Biochemist: The starting design is a 63-residue minibinder against an FHA domain-containing protein from Actinomycetota.

Target: MDEVPGCPHCGGEDFRRSSMFGELSMAEATGDRDPEPEWLDEAREALVTSGDYLAYEDDARVRVVALQGGWTRVGRSLSAHIRFDDPTVSRRHALIHCQDGGARILDDRSLNGVFVNGSRVDMRELEDGDQVHIGRFCLHYLSLREDSERPAPERLGAGAI

Starting binder: PGLSPEEEAAFQALLPMINRLMTIALPEIERRFGPEAAFAAVVALNEIYDDVYEERDRRKRAQ

Structure prediction before any mutation:
């Protein structure tokens, strides 16, 4: 009496897998998020131009890099846009593709992996506030959009102040 | 100088072309052949970009 006929597969938890990166990422382990650093709020408040950004500490300095449309290279290589000269970072570690409305990170065959909110990923659509670990570095993805104003209440007849 | 004018011109043409291929080809490859194929292509193009970039840097340093 051990054949369980309706093994959960038929639950087909979503046996209708999605066709693109839109597939549920519920397989993510409950990544271990770092506590947010105190400087992050200040960095976010300083953003004024819509766009995608990475904020991180390197050598005790906070850096904020605006991601341009297209590809951003992260790694130890001199060709990288965000370069970490550190043995925990692969020469070609990660690629970030910015397209309309978002950013996607890809593991560029790194040795140590790319982690988003503590979960190792091969490819992941980033969401505002995501913590990306590359080697020993933690990069914070910040998204500032027209919708960061989020069809929000500021439309109360003239923007609240 | 480490690079002749001809070498510099060649690298200046090649590196942006690889970048453009990564940018322009990704949506079409993904649409036709799926995201895994697009991912693999971009990783391969970036490896080529990095190799070309390092070769240019190496020649500049060698004088």

How does it sit?

Structural biologist: Binder helix 1 lies against the target's Trp71, Arg73, His97 and Arg104. Helix 2 runs from the target's strand residues Leu106 and Asp107 to loops carrying Ser77, Leu78, Ser79, Arg91 and Arg92. Every structure and binding verdict here comes from computation rather than experiment.

Biochemist: Binder Asp50 hydrogen-bonds to target Ser77 and Ser79 and forms salt bridges with Arg91 and Arg92, while binder Asp57 grazes Leu78. Does Asp50Asn + Asp57Val improve affinity?

Structural biologist: No, predicted affinity drops sharply, and no reliable pose emerges. Removing a negative charge beside the arginines is the likely cause, though the replacements aren't separated.

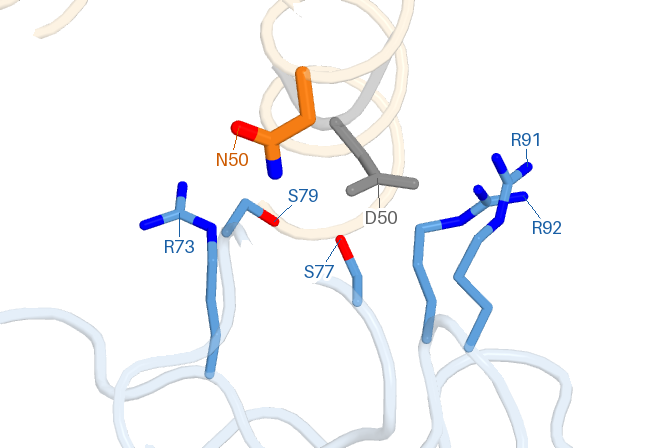
Asp50Asn, overlaid on the parent's pose, near target Arg73, Ser77, Ser79, Arg91 and Arg92, with the old side chain gray, the new orange and target residues blue. Here and below, any dashes link polar atoms that lie close in one sampled model; the discussion ignores those that don't recur across predictions.

Biochemist: Binder Tyr49 rests against target Arg73 and Ser79. Would Tyr49Ser be an upgrade?

Structural biologist: No, a large predicted downgrade, with the binder's placement uncertain. Serine is probably too small to cover the surface the ring does.

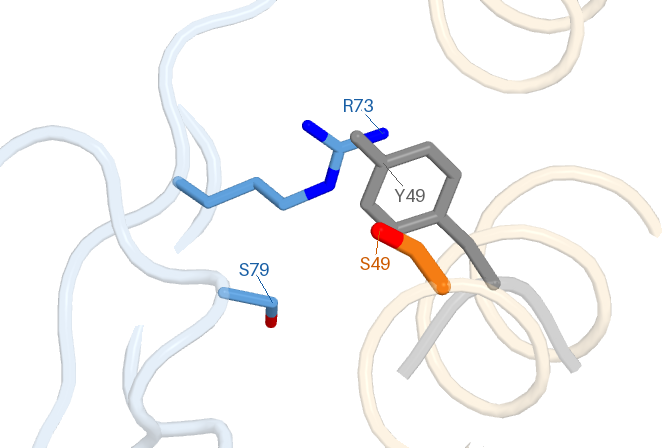
Tyr49Ser with target Arg73 and Ser79.

Biochemist: Back to Asp50, among the target's serines and arginines. Would Asp50Pro be worth keeping?

Structural biologist: No, modelled binding declines steeply, without a trustworthy pose. Proline lacks the carboxylate those residues pair with, and may also distort helix 2.

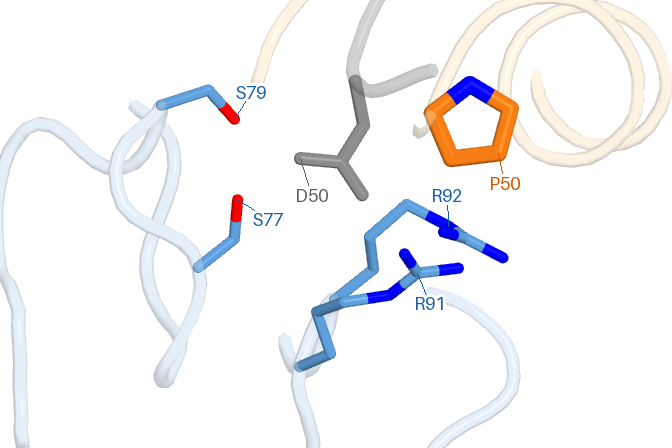
Asp50Pro, overlaid on the parent's pose, near target Ser77, Ser79, Arg91 and Arg92.

Biochemist: Binder Thr23 only brushes target Trp71, as Asp57 does Leu78. With Thr23Ser + Asp57Glu, would binding stay the same?

Structural biologist: No, it is predicted to increase, so this variant becomes the parent, the design that replacements are made on and judged against. Ser23 hydrogen-bonds to Trp71, Glu57 packs against Leu78, and binder Glu54 gains a hydrogen bond to target Ser77. Serine may orient its hydroxyl more freely, and glutamate reaches farther, but neither can be credited alone.

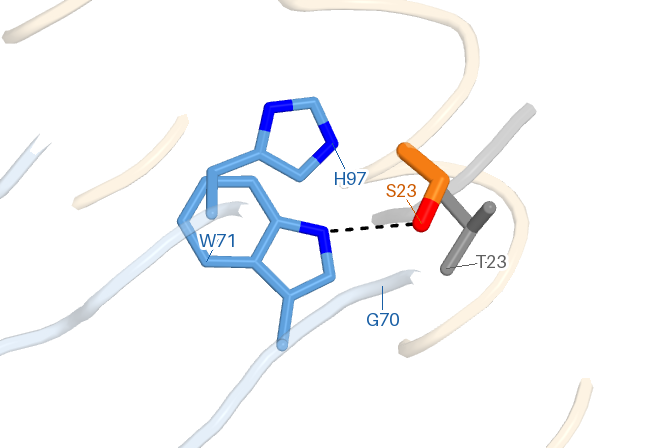
Thr23Ser with target Gly70, Trp71 and His97.

Biochemist: In this parent, Phe39 lies against target Leu106, Asp107 and Asp122, and Tyr49 against Arg73 and Ser79. How does Phe39Asn + Tyr49Ser compare?

Structural biologist: It is expected to bind far more weakly, and has no dependable pose. Tyr49Ser alone does as much to the starting design, so this says little about Asn39.

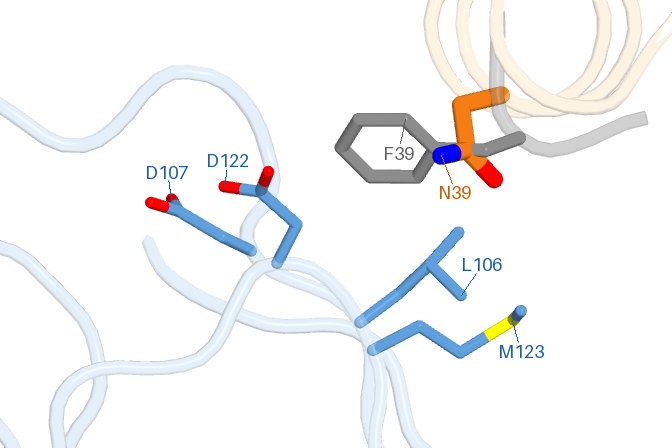
Phe39Asn with target Leu106, Asp107, Asp122 and Met123.

Biochemist: Binder Leu26 nestles against target Trp71 and His97. Does Leu26Asn compromise recognition?

Structural biologist: No, predicted recognition is essentially unaffected. Asn26 still meets Trp71 and hydrogen-bonds to His97, perhaps offsetting the loss of Ser23's bond to Trp71 and Glu57's packing on Leu78. The parent keeps leucine.

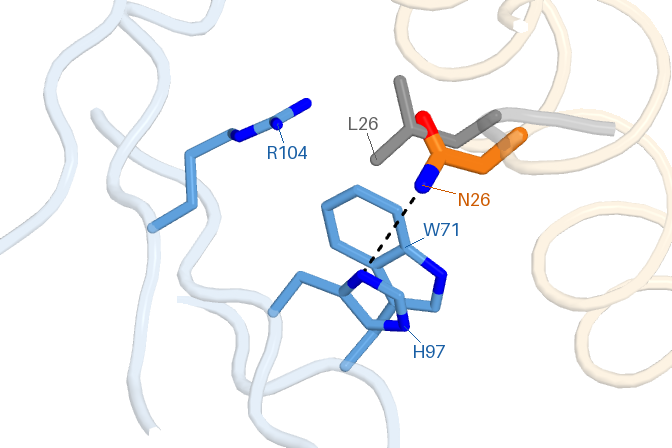
Leu26Asn with target Trp71, His97 and Arg104.

Biochemist: Binder Val42 also touches Trp71. Can you tell me whether Val42Ile improves affinity?

Structural biologist: No, computed affinity is steady. Isoleucine makes the same contact, so its extra carbon seems to fit without adding anything. Valine stays.

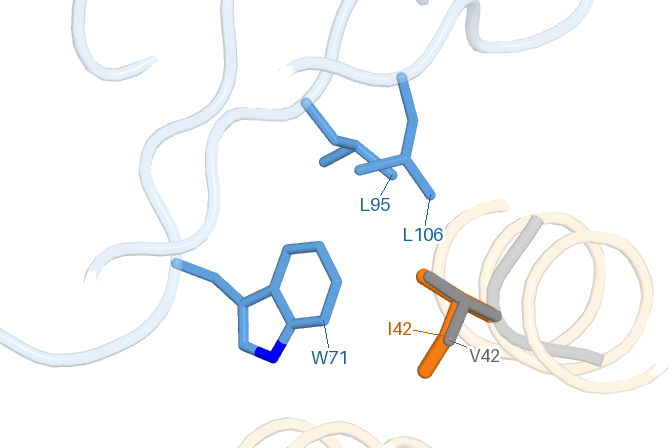
Val42Ile with target Trp71, Leu95 and Leu106.

Biochemist: Binder Glu54 hydrogen-bonds to target Ser77 and forms a salt bridge with Arg91. Suppose Glu54Gln is swapped in. An upgrade?

Structural biologist: No, more of a wash in the prediction, so it isn't adopted. Gln54 keeps the hydrogen bond and gives up the salt bridge, suggesting that this charge contributes little.

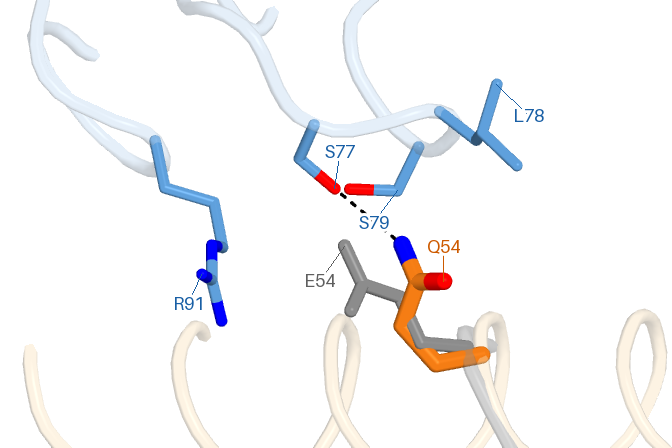
Glu54Gln with target Ser77, Leu78, Ser79 and Arg91.

Biochemist: Would Phe39His, replacing the ring against target Leu106, Asp107 and Asp122, be worth keeping?

Structural biologist: Yes, predicted binding improves, and this is the new parent. His39 still packs against Leu106 and Asp122, and hydrogen-bonds to the backbone of Asp107 and Asp122. Binder Ser23 also gains a bond to His97, and Val42 reaches Leu106. Histidine probably suits this partly polar patch because its ring can both pack and hydrogen-bond.

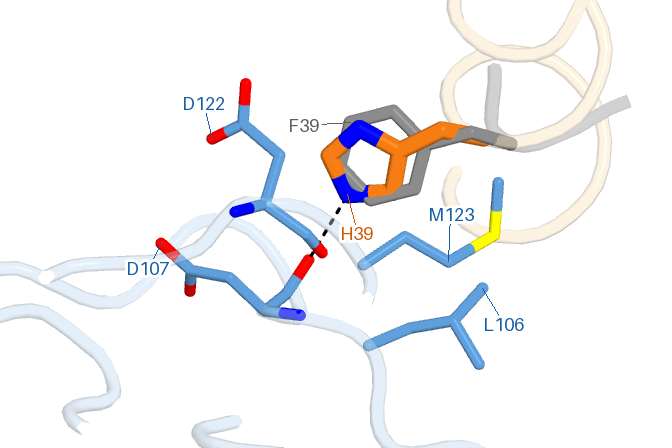
Phe39His with target Leu106, Asp107, Asp122 and Met123.

Biochemist: Ser23 now bonds to target Trp71 and His97, while Glu54 has just its Arg91 salt bridge. Would Ser23Pro + Glu54Ile leave binding unchanged?

Structural biologist: No, the prediction is a large decrease. Pro23 merely leans on Trp71, and Ile54 hardly reaches Ser77 and Leu78. Binder His39 and Asn46 add packing, but Val42 loses Leu106 and Glu57 loses Leu78. I suspect the proline, which removes a hydroxyl and can strain a helix, but it isn't isolated.

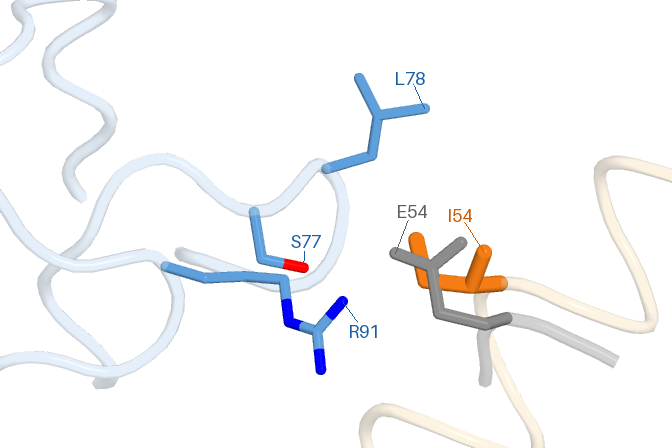
Glu54Ile with target Ser77, Leu78 and Arg91.

Biochemist: Binder Ala44 has no lasting contact with the target. How does Ala44Val bind relative to the parent?

Structural biologist: About as the parent does, by prediction. Valine makes no stable contact either, which probably explains it. Alanine stays.

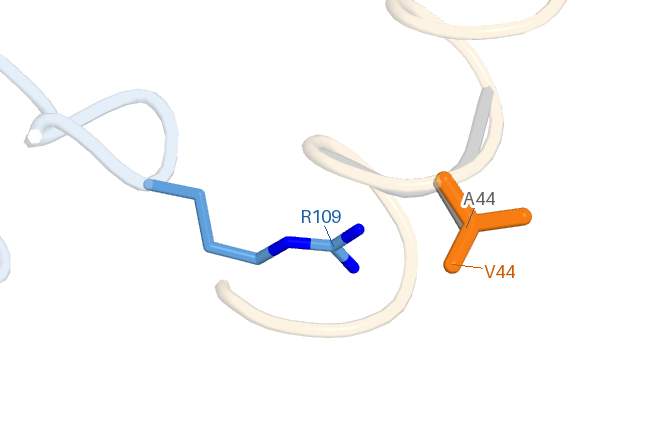
Ala44Val with target Arg109.

Biochemist: His39 packs against target Leu106 and Asp122 and bonds to the Asp107 and Asp122 backbone. Does His39Lys compromise recognition?

Structural biologist: No, modelled recognition holds level. Lysine retains the packing and the Asp107 bond, and trades the Asp122 backbone bond for a salt bridge with that residue. It looks like an even exchange, and histidine remains.

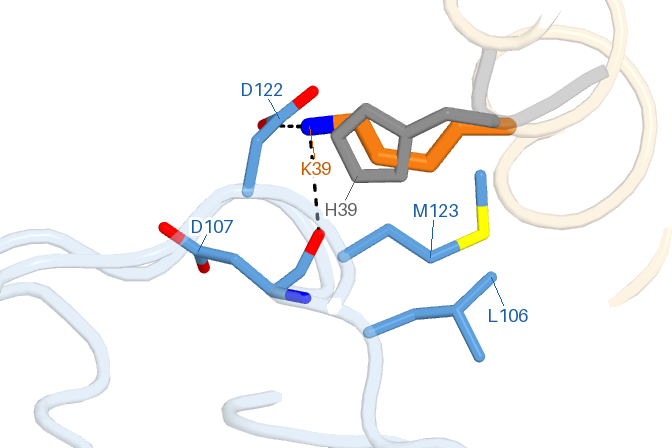
His39Lys with target Leu106, Asp107, Asp122 and Met123.

Biochemist: Returning to Leu26, against target Trp71 and His97, does Leu26Ile improve affinity?

Structural biologist: No, predicted affinity drops. Ile26 holds no steady contact, and Ser23 loses its bond to His97. Leucine and asparagine branch farther from the backbone than isoleucine, so shape may matter more here than hydrophobicity.

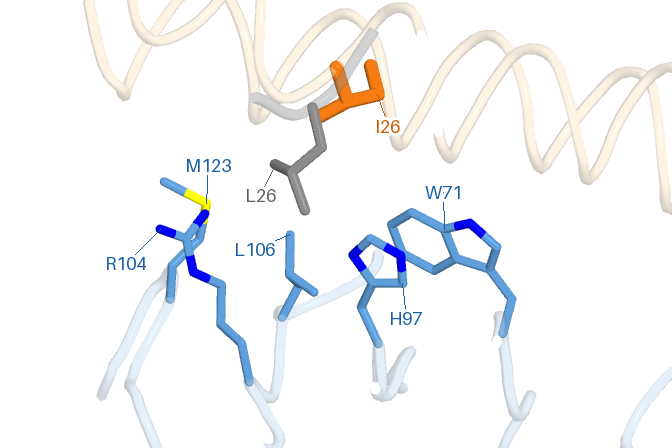
Leu26Ile with target Trp71, His97, Arg104, Leu106 and Met123.

Biochemist: Binder Glu30 forms a salt bridge with target Arg104. Would Glu30Asp be an upgrade?

Structural biologist: No, computationally it's a wash. The shorter acid still makes the bridge, perhaps because arginine is flexible enough to meet it. Glutamate is retained.

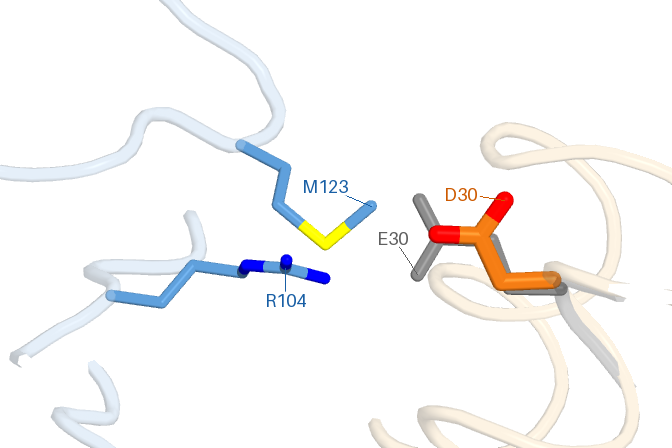
Glu30Asp with target Arg104 and Met123.

Biochemist: Binder Tyr53 lies on target Leu78 and Ser79, and Glu54 pairs with Arg91. Is Tyr53Val + Glu54Tyr worth adopting?

Structural biologist: Not especially; expected binding barely changes, and the parent stands. Val53 keeps the same partners, while Tyr54 packs against Leu78 and Arg91 and hydrogen-bonds to Leu78's backbone. The new ring may compensate for the lost ring and salt bridge.

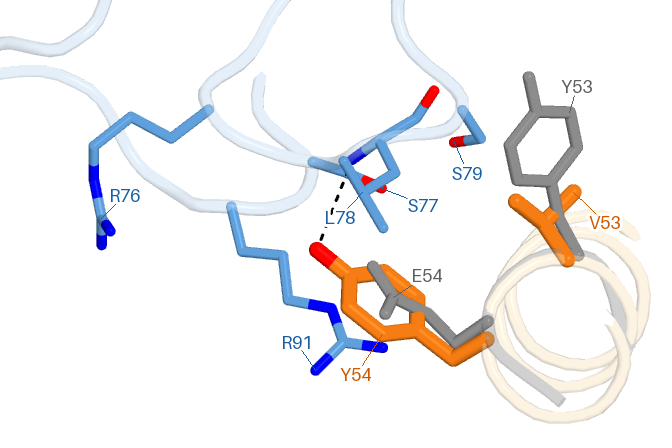
Tyr53Val + Glu54Tyr with target Arg76, Ser77, Leu78, Ser79 and Arg91.

Biochemist: Binder Asn19 hydrogen-bonds to target Arg73. If Asn19Tyr were the only difference, would binding remain the same?

Structural biologist: No, modelled binding falls a long way. Tyr19 loses that bond and lies against Trp71. Binder Leu26 gains Met123 and Asp50 pairs with Arg73, but Tyr49 loses Ser79, and Tyr53 and Glu57 lose Leu78. The bulky ring seems to shift the binder, loosening helix 2 from that loop.

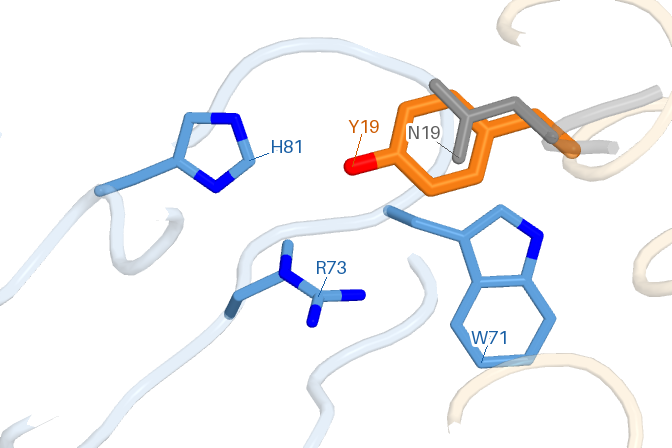
Asn19Tyr with target Trp71, Arg73 and His81.

Biochemist: How does Ala44Gly compare, given that the alanine makes no steady contact?

Structural biologist: It is predicted to bind much as the parent does, and isn't carried forward. Glycine also stays clear of the target, so the methyl group appears dispensable.

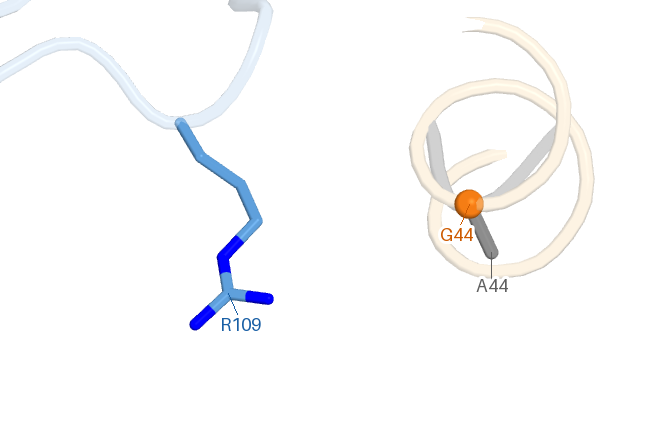
Ala44Gly with target Arg109.

Biochemist: With Ala44 off the target and Tyr49 against Arg73 and Ser79, does Ala44Tyr + Tyr49Asp compromise recognition?

Structural biologist: Yes, severely in the prediction, and no convincing pose remains. As with Tyr49Ser, losing the ring is the likely cause, even with an acid available for Arg73. A bulky Tyr44 could also contribute.

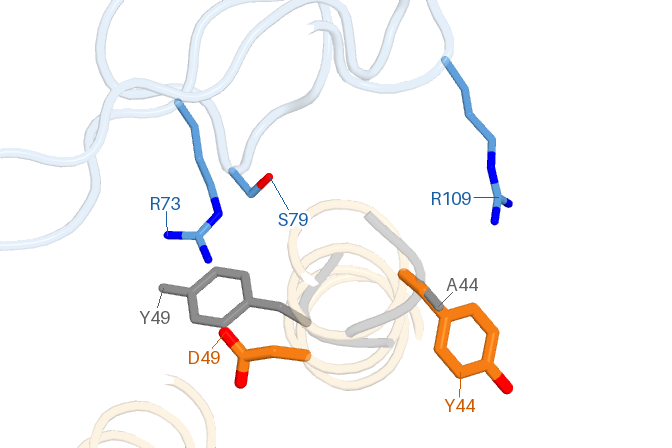
Ala44Tyr + Tyr49Asp, overlaid on the parent's pose, near target Arg73, Ser79 and Arg109.

Biochemist: Does Leu26Lys, replacing the leucine against target Trp71 and His97, improve affinity?

Structural biologist: No, computed affinity drops. Lys26 keeps Trp71 but loses His97, and puts a positive charge near target Arg104, which probably repels it. Binder Ser23 also loses its His97 bond, and Val42 its Leu106 contact.

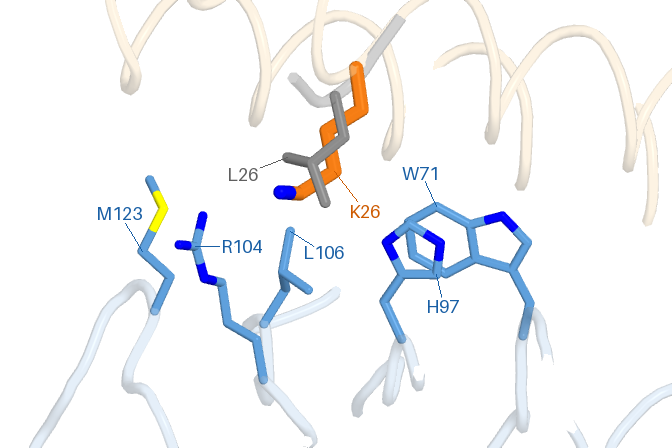
Leu26Lys with target Trp71, His97, Arg104, Leu106 and Met123.

Biochemist: Which design is best overall?

Structural biologist: The one carrying Thr23Ser + Phe39His + Asp57Glu. Its modelled interface is confident, and it is predicted to bind far better than the start.

Final binder: PGLSPEEEAAFQALLPMINRLMSIALPEIERRFGPEAAHAAVVALNEIYDDVYEERERRKRAQ

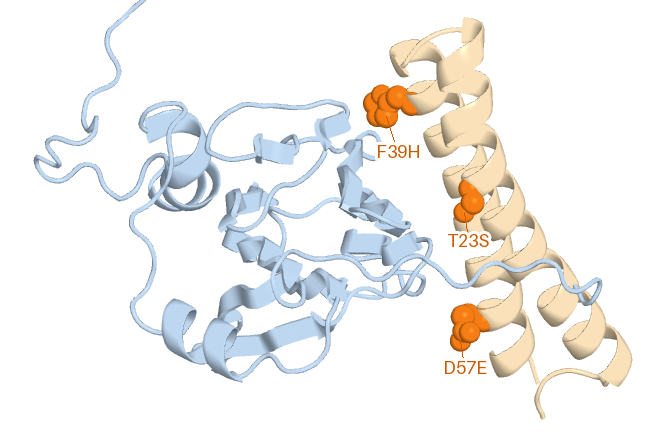
The final complex, with the target pale blue, the binder pale orange and side chains differing from the start as orange spheres.

Biochemist: So what does this target want from a binder?

Structural biologist: On binder helix 2, the predictions favor Tyr49's ring against target Arg73 and Ser79, and Asp50's carboxylate among Ser77, Ser79, Arg91 and Arg92. Position 39 suits a side chain that both packs and donates hydrogen bonds, histidine or lysine. On helix 1, they favor a compact polar residue at 19, and leucine or neutral asparagine at 26. Ser23 and Glu57 are favored as a pair.

Binder positions 30, 42, 44, 53 and 54 tolerate some change, while Met22, Val43, Asn46 and Glu47 make contacts but remain untested. The predictions argue against shrinking Tyr49, removing Asp50's charge, adding bulk at 19, placing isoleucine or a positive charge at 26, and putting proline within the contacting helices.